The target is the small ribosomal subunit protein bS6: MNRAYEMMVIIDTDVADADNKVIVDRVEALINDAGGELTKTDRWGRRKFAYLINHKAEGYYVVFDFTADPAKLEPMERYLRLHDDVVRHKIFRLPDAEAERRTLAAVAADD

The starting binder is a nanobody, numbered sequentially along its chain: EVQLVESGGGLVQPGGSLRLSCTASGMISDFARMGWYRQAPGNQRELAATILIFGSKYYADSVKGRFTISRDKNTVYLQMNSLKPEDTAVYYCHLEDGYSSDDSSDYWGQGTQVTVSS

Co-folded model of the target and the binder:
């Protein structure tokens, strides 16, 4: 059963905008492979960390709003975990009622 | 390390209002999720309201229209209006911080008692 998620990804600020897009596009493909749908991508841009992470003082923040089957998310988590340019990622699961709401909204948009 | 300090609980008559506040000390990201859970005697802890990282607000059906959640930086508020005896519970501030690199990114306050009784 699909669930609703919000995911934060922090990308190394040394990465060019084109490489940034490659990561975003790959995340969408992996969400789709997980039986889900990417419904929103929000680029918050460069932000300083409260403390150093991997010897870095800042990162490029992207937030993804999506639905997916939780049993099928490991390939996406592995991609982000192993990617040299991804400083951090964190997936937040939303309440189950939110998953149903987003599924109904997606069906309506295809009308 | 993050510490959460709640305040604003107390005893109120049915139909009355209370405003809870919770301040996070320490370093948190701009996109940490903050919200309120509650636990009535003999029940499991349930989510009452939370602010999602895109800023939209979620409310449990039992409080929708009566409670309003808001946030100013490191402080989250819960305005509770039209209180009912059924709202009697310990209210816990909850924080999920996506900035932290470890699995222990959930933080809980000690709880504040809200009692709605005539």
């Amino acid at each position: 059963m699909n669930r609703a998620y919000e995911m934060m990804v922090i990308i190394d600020t040394d990465v060019a905008d084109a490489d940034n897009k490659v990561i975003v596009d790959r995340v969408e493909a992996l969400i789709n492979d997980a039986g889900g749908e990417l419904t929103k991508t929000d680029r918050w841009g460069r932000r300083k960390f409260a403390y150093l992470i991997n010897h870095k003082a800042e990162g490029y923040y992207v937030v993804f709003d999506f639905t997916a089957d939780p049993a099928k998310l490991e390939p996406m988590e592995r991609y982000l975990r192993l990617h040299d340019d991804v400083v951090r990622h964190k997936i937040f699961r939303l309440p189950d009622a939110e998953a149903e709401r987003r599924t109904l909204a997606a069906v309506a948009a295809d009308d | 390390e993050v510490q959460l300090v709640e305040s604003g609980g107390g005893l109120v008559q049915p139909g009355g209002s209370l405003r809870l506040s919770c301040t996070a000390s320490g370093m948190i990201s701009d996109f940490a999720r903050m919200g309120w859970y509650r636990q009535a005697p003999g029940n499991q802890r349930e989510l009452a309201a939370t602010i999602l990282i895109f800023g939209s607000k979620y409310y449990a059906d039992s409080v929708k229209g009566r409670f309003t959640i808001s946030r100013d930086k490191n402080t989250v508020y819960l305005q509770m209006n039209s209180l009912k005896p059924e709202d009697t519970a310990v209210y816990y501030c909850h924080l999920e911080d996506g900035y932290s690199s470890d699995d222990s990114s959930d933080y809980w306050g000690q709880g504040t008692q809200v009692t709605v009784s005539s």

Every structure here is computed, and every statement about binding rests on a prediction for the modelled interface, with nothing measured.

The first mutant, R33D/G98I, is predicted to weaken binding relative to the starting design, which serves as the baseline. It reverses a charge in CDR1 and puts a branched side chain on a CDR3 glycine. Neither nanobody can be placed reliably on the target, so contacts cannot explain the loss, and both mutations are dropped.

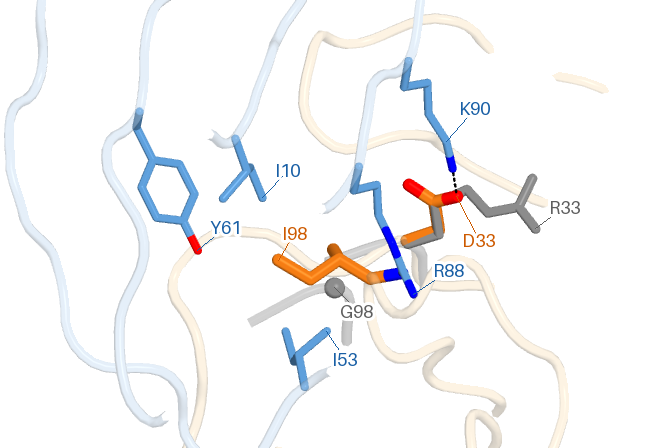
R33D/G98I near target I10, Y61, R88 and K90, with the old binder laid onto the new pose, old side chains in gray, new ones in orange and target residues in blue. In every panel, a dashed line is a polar contact in that particular model; only those that persist from model to model count as bonds in the text.

With Y99V/S101L, computed binding stays about level. Both CDR3 positions become aliphatic, but neither new side chain keeps a consistent contact with the target, and the baseline has no dependable pose for comparison. The starting sequence is retained.

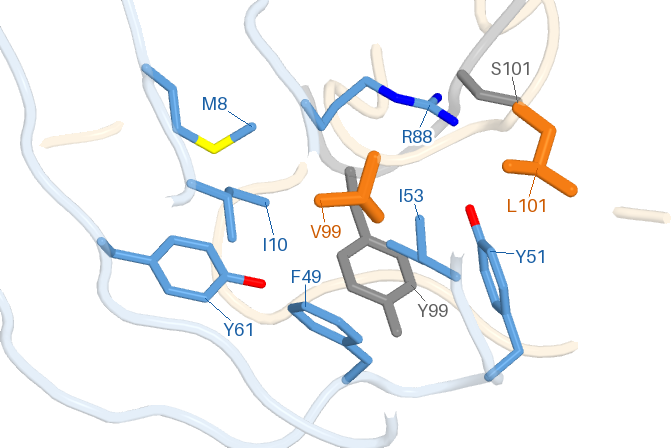
Y99V/S101L, shown with target M8, I10, F49, Y51 and Y61.

Y59E, in CDR2, is expected to enhance affinity. The nanobody now adopts a credible pose, yet the glutamate that replaces the tyrosine forms no lasting contact with the target. The benefit belongs to this mutation, though the contacts do not reveal its cause. Y59E becomes the baseline.

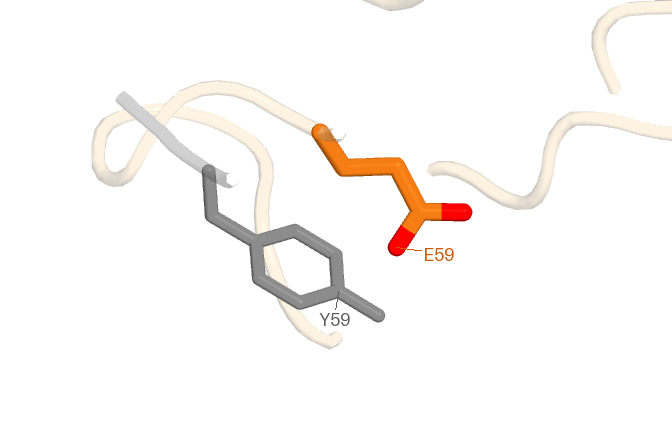
Y59E, with no target residue close enough to be drawn.

F31Q/I53D is predicted to destabilize the complex severely. In the baseline, F31 of CDR1 rests on target M8 and Y61, while I53 of CDR2 lies against target E6, V63 and F92, all on the target's strands. The mutant has no reliable pose. Polar side chains probably suit this largely nonpolar surface poorly, and aspartate would also bring a negative charge close to E6. The pair is rejected.

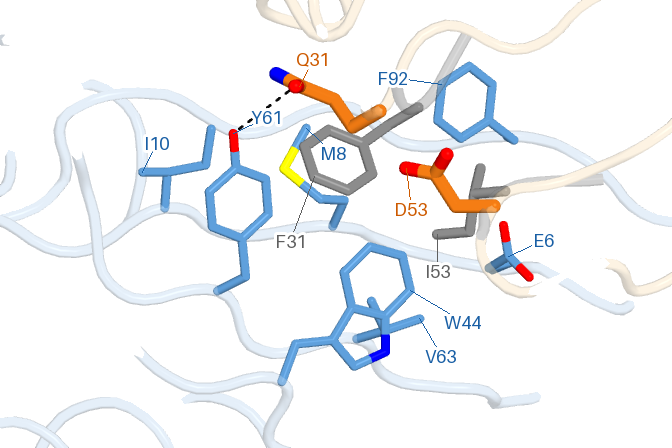
F31Q/I53D, shown with target E6, M8, Y61, V63 and F92.

Computed binding goes down with R33Q/S100N. Binder R33 lies along target F92 and hydrogen-bonds to the backbone of target R93, whereas S100 in CDR3 only grazes target H89 and K90. The mutant's placement is uncertain. A shorter, neutral glutamine may be unable to do the arginine's job, although S100N could contribute to the loss. The baseline stands.

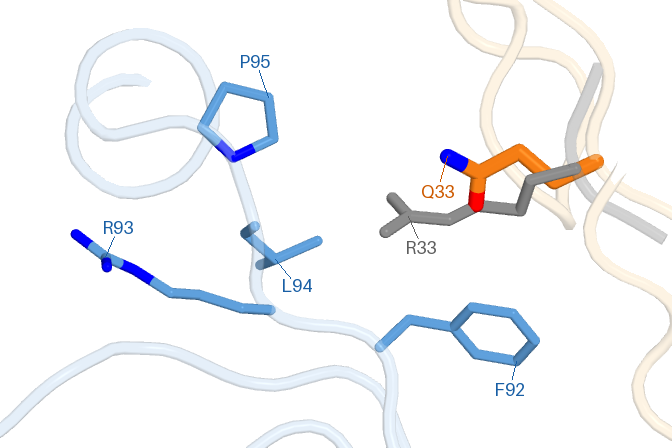
R33Q, shown with target F92, R93, L94 and P95.

F31K/G98T leaves predicted affinity essentially unchanged. Lysine at binder position 31 keeps the contact with target Y61 but exchanges M8 for W44. Threonine at 98, replacing a glycine that merely brushed target K90 and F92, packs against M8 and F92, and binder D106 gains a salt bridge to K90. These gains may offset the loss of the phenyl ring. Neither mutation is kept.

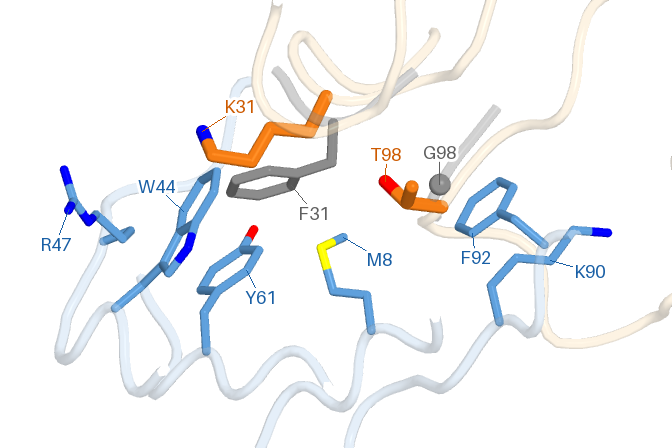
F31K/G98T, shown with target M8, W44, Y61, K90 and F92.

I28V/F54I is predicted to strengthen binding. In CDR1, V28 lightly touches target Y51, where isoleucine had no consistent partner. In CDR2, I54 keeps the phenylalanine's contacts with target W44 and V63 but gives up R47 and Y61. Meanwhile binder F31 gains packing on target K90 and F92, and binder I53 forms a backbone hydrogen bond to E6. The smaller side chains may let the loops settle better against the strands. Both enter the baseline.

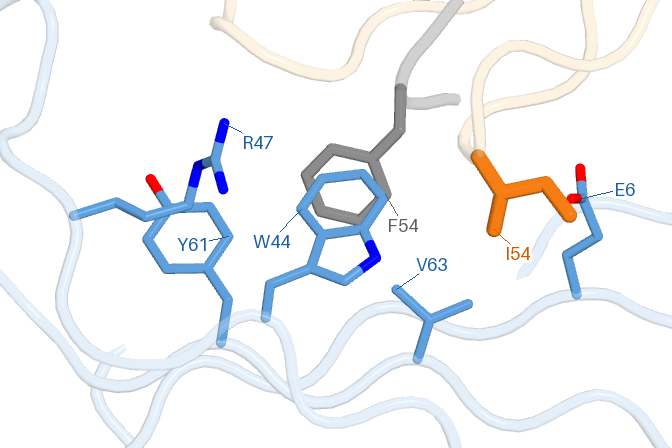
F54I, shown with target E6, W44, R47, Y61 and V63.

A32G/I54F is expected to help greatly. G32 in CDR1 just reaches target F92, which alanine did not steadily touch. The restored F54 finds a different site from before, against target E6, K40, D42, V63, F64 and D65. Binder D30 trades a hydrogen bond to the backbone of target A50 for a salt bridge to R47 and packing on Y61. Binder Y99 gains target F49, while F31 leaves R88 and K90. Glycine may give CDR1 the freedom to rearrange, but its effect cannot be separated from that of F54. This mutant becomes the baseline.

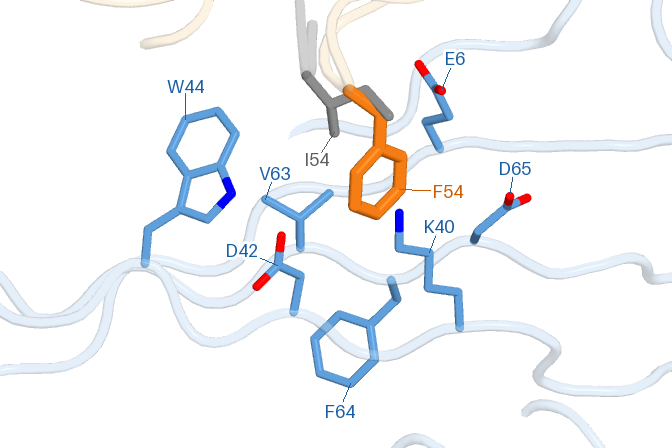
I54F, shown with target E6, K40, D42, W44, V63, F64 and D65.

For I53M/F54I, computed binding goes down sharply. Binder I53 had packed against target E6, V63 and F92 and hydrogen-bonded to E6 through its backbone, but methionine only skims Y61. I54 moves back to target W44, R47, Y61 and V63. The whole pose shifts, and binder D30 loses its hold on R47 and Y61. Since I54 was part of an earlier gain, the flexible methionine is a plausible culprit, though it is not tested alone. The baseline is unchanged.

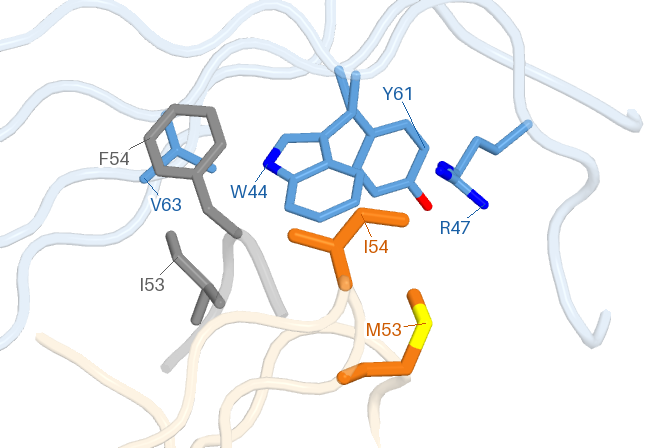
I53M/F54I near target W44, R47, Y61 and V63, with the old binder laid onto the new pose.

G98E/Y99D in CDR3 is expected to reduce affinity drastically. Binder G98 makes only glancing contact with target K90 and F92. Y99, however, packs against target I10 and the loop residues F49, Y51 and I53, hydrogen-bonds to the backbone of A50, and bonds through its own backbone to R88. No trustworthy pose survives. Aspartate probably cannot fill the tyrosine's hydrophobic site, and the neighbouring glutamate may add to the cost. Both are discarded.

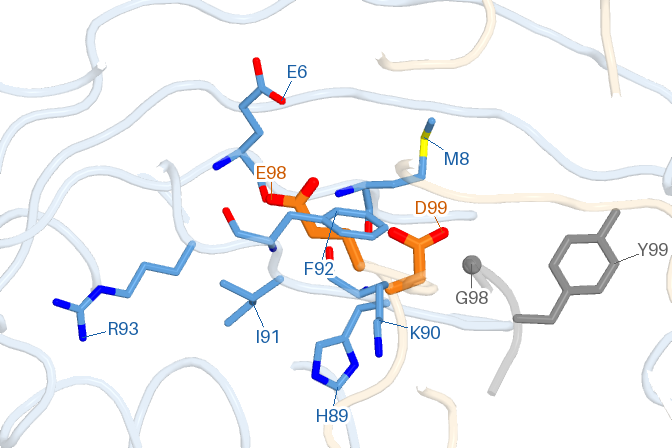
G98E/Y99D laid onto the earlier design's pose, with target E6, M8, H89, K90, I91, F92 and R93.

S29V, in CDR1, is expected to hurt. The serine sits at the edge of target A50 and Y51, and valine loses even that light contact. Binder residues 99 to 101 pick up contacts with target I91, H89 and E77, but D30 loses its hydrogen bond to target Y61, F31 leaves F92, and Y99 leaves F49. The branched side chain seems to disturb how the loops sit, so serine stays.

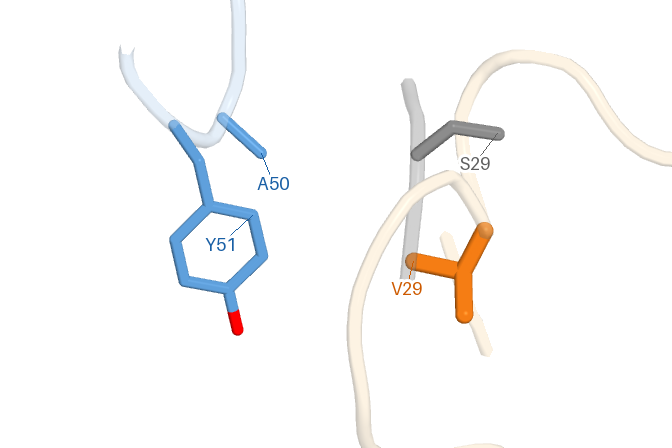
S29V, shown with target A50 and Y51.

E59Q makes no appreciable difference to computed binding. In the current pose, this CDR2 residue hydrogen-bonds through its backbone to R101 in a target helix, whether it is glutamate or glutamine. The negative charge therefore appears dispensable. The baseline keeps E59.

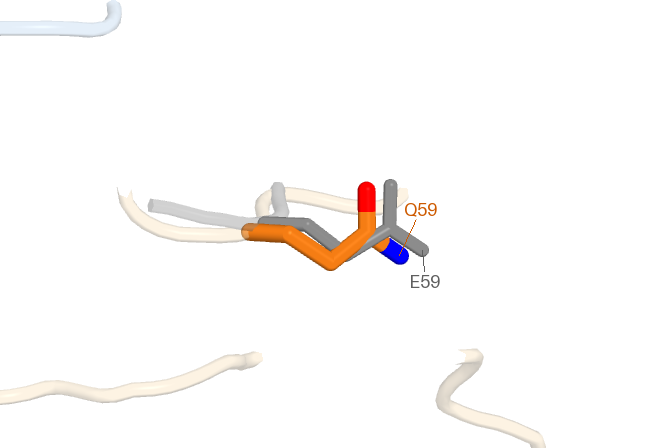
E59Q, with no target residue near enough to be shown.

I53F/Y99D is predicted to weaken binding dramatically. It alters both the CDR2 residue seated on target E6, V63 and F92 and the CDR3 tyrosine that reaches the target's F49 loop, and the nanobody can no longer be positioned with confidence. Phenylalanine may be too bulky at 53, but Y99D also featured in an earlier large loss and could suffice to explain this one. Neither is carried forward.

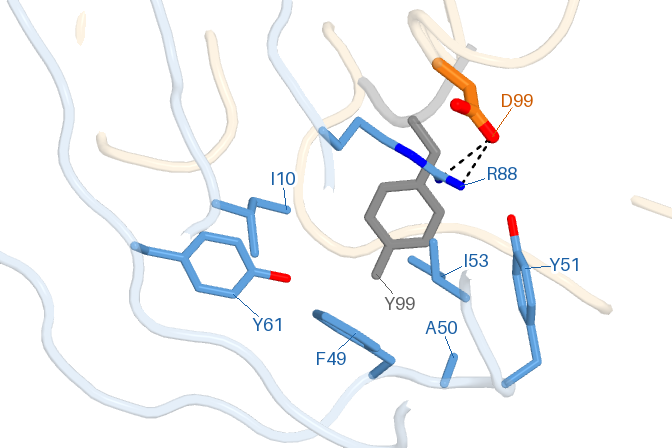
Y99D, shown with target I10, F49, A50, Y51, I53, Y61 and R88.

A steep fall in computed binding follows D30W/F54Y. Binder D30 forms a salt bridge with target R47 and both hydrogen-bonds to and packs against Y61. Tryptophan cannot supply that charge, while tyrosine at 54 adds a hydroxyl to a ring already lying among target E6, D42, V63 and D65. The mutant has no dependable pose that would show which matters more, and it is set aside.

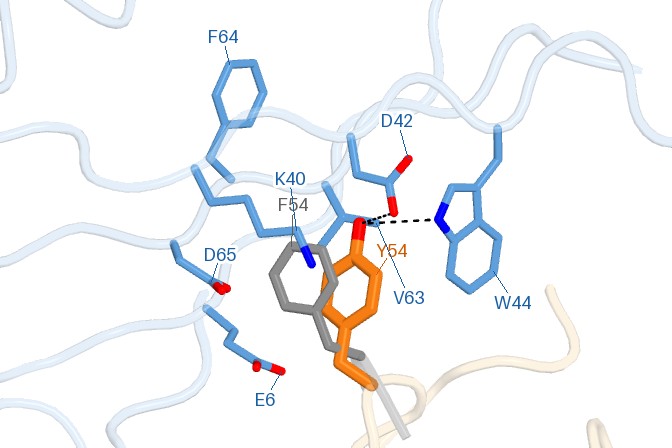
F54Y, shown with target E6, K40, D42, V63, F64 and D65.

I53L/F54T is predicted to stabilize the complex. Leucine preserves the isoleucine's backbone hydrogen bond to target E6 and its packing on E6, V63 and F92, and additionally reaches M8. Threonine gives up the phenylalanine's broad packing and instead hydrogen-bonds to E6. A fuller hydrophobic fit beside a polar partner for the glutamate could account for the gain, and an aromatic ring at 54 appears unnecessary. Both mutations join the baseline.

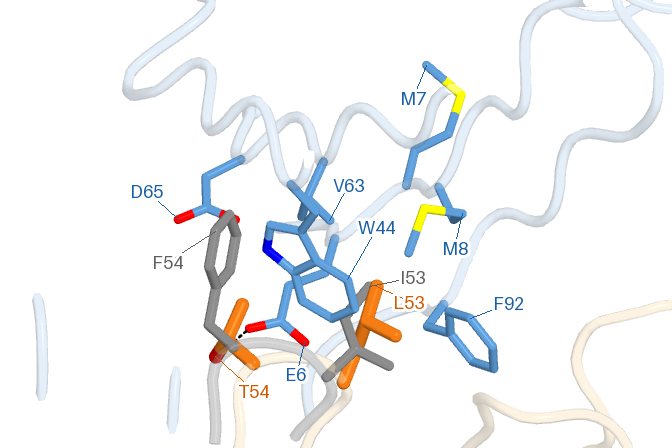
I53L/F54T, shown with target E6, M8, V63, D65 and F92.

F31L/G32W is expected to hurt considerably. Binder F31 spans target M8, I10, Y61 and F92, whereas leucine lies against R88 and K90. Tryptophan, for all its size, makes no more than the glycine's marginal contact with F92. Binder M27 also loses target Y51, L53 loses V63, and Y99 loses F49. Added bulk beside a diminished anchor probably unseats the loops, and the pair is not adopted.

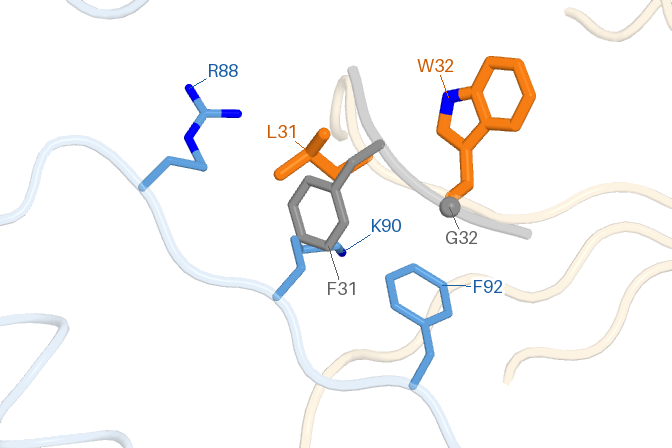
F31L/G32W near target R88, K90 and F92, with the old binder laid onto the new pose.

D30R/S105E is expected to reduce affinity markedly. Arginine would face target R47 with a like charge where aspartate formed a salt bridge, and glutamate replaces a CDR3 serine that hydrogen-bonds to target K90. The mutant has no reliable pose. Charge repulsion is a likely cause, although S105E may share responsibility. Both are rejected.

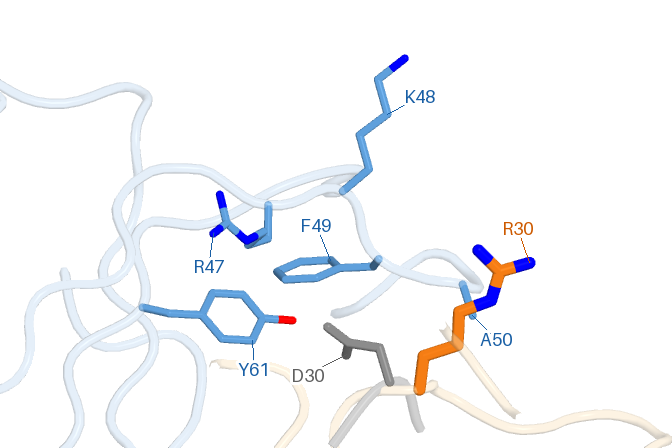
D30R, shown with target R47, K48, F49, A50 and Y61.

The best design overall is thus the I53L/F54T mutant, which differs from the start by I28V/A32G/I53L/F54T/Y59E. It has a confidently modelled interface and far stronger predicted binding.

Its sequence is: EVQLVESGGGLVQPGGSLRLSCTASGMVSDFGRMGWYRQAPGNQRELAATILLTGSKYEADSVKGRFTISRDKNTVYLQMNSLKPEDTAVYYCHLEDGYSSDDSSDYWGQGTQVTVSS

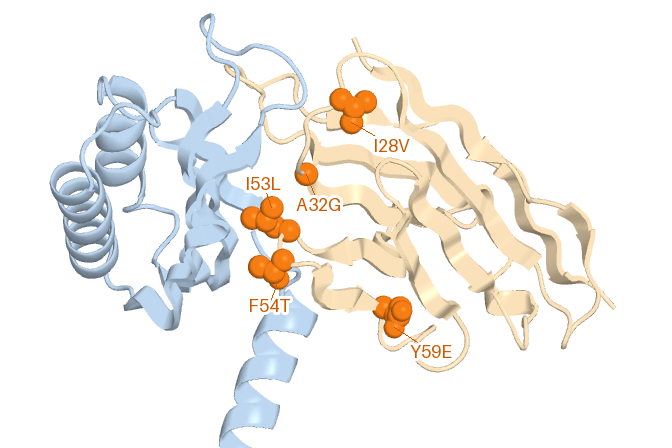
The final complex, with the target in pale blue, the binder in pale orange and side chains that differ from the start as orange spheres.

The predictions favor a binder that covers the exposed face of the target's strands with hydrophobic side chains. Phenylalanine at binder position 31 spans target M8, I10, Y61 and F92, and a branched aliphatic residue at 53 sits on V63 and F92. Tyrosine at 99 extends the interface onto the target loop at F49 and Y51. Around this core they favor matched polar partners: binder D30 for target R47 and Y61, R33 for F92 and the backbone of R93, and S105 for K90. Position 54 is more adaptable, with threonine bonding to target E6 when paired with L53. At the periphery, binder L47, L52 and Y58 cover the target's stretch from L94 to E98.

The predictions also favor small residues at binder positions 29 and 32, and glutamate or glutamine at 59 over the original tyrosine. They argue against valine at 29, tryptophan or arginine at 30, tryptophan at 32, loss of the arginine at 33, aspartate at 53 or 99, and methionine or phenylalanine at 53. Apart from those at 29 and 59, these preferences are inferred from paired mutations and are correspondingly less certain.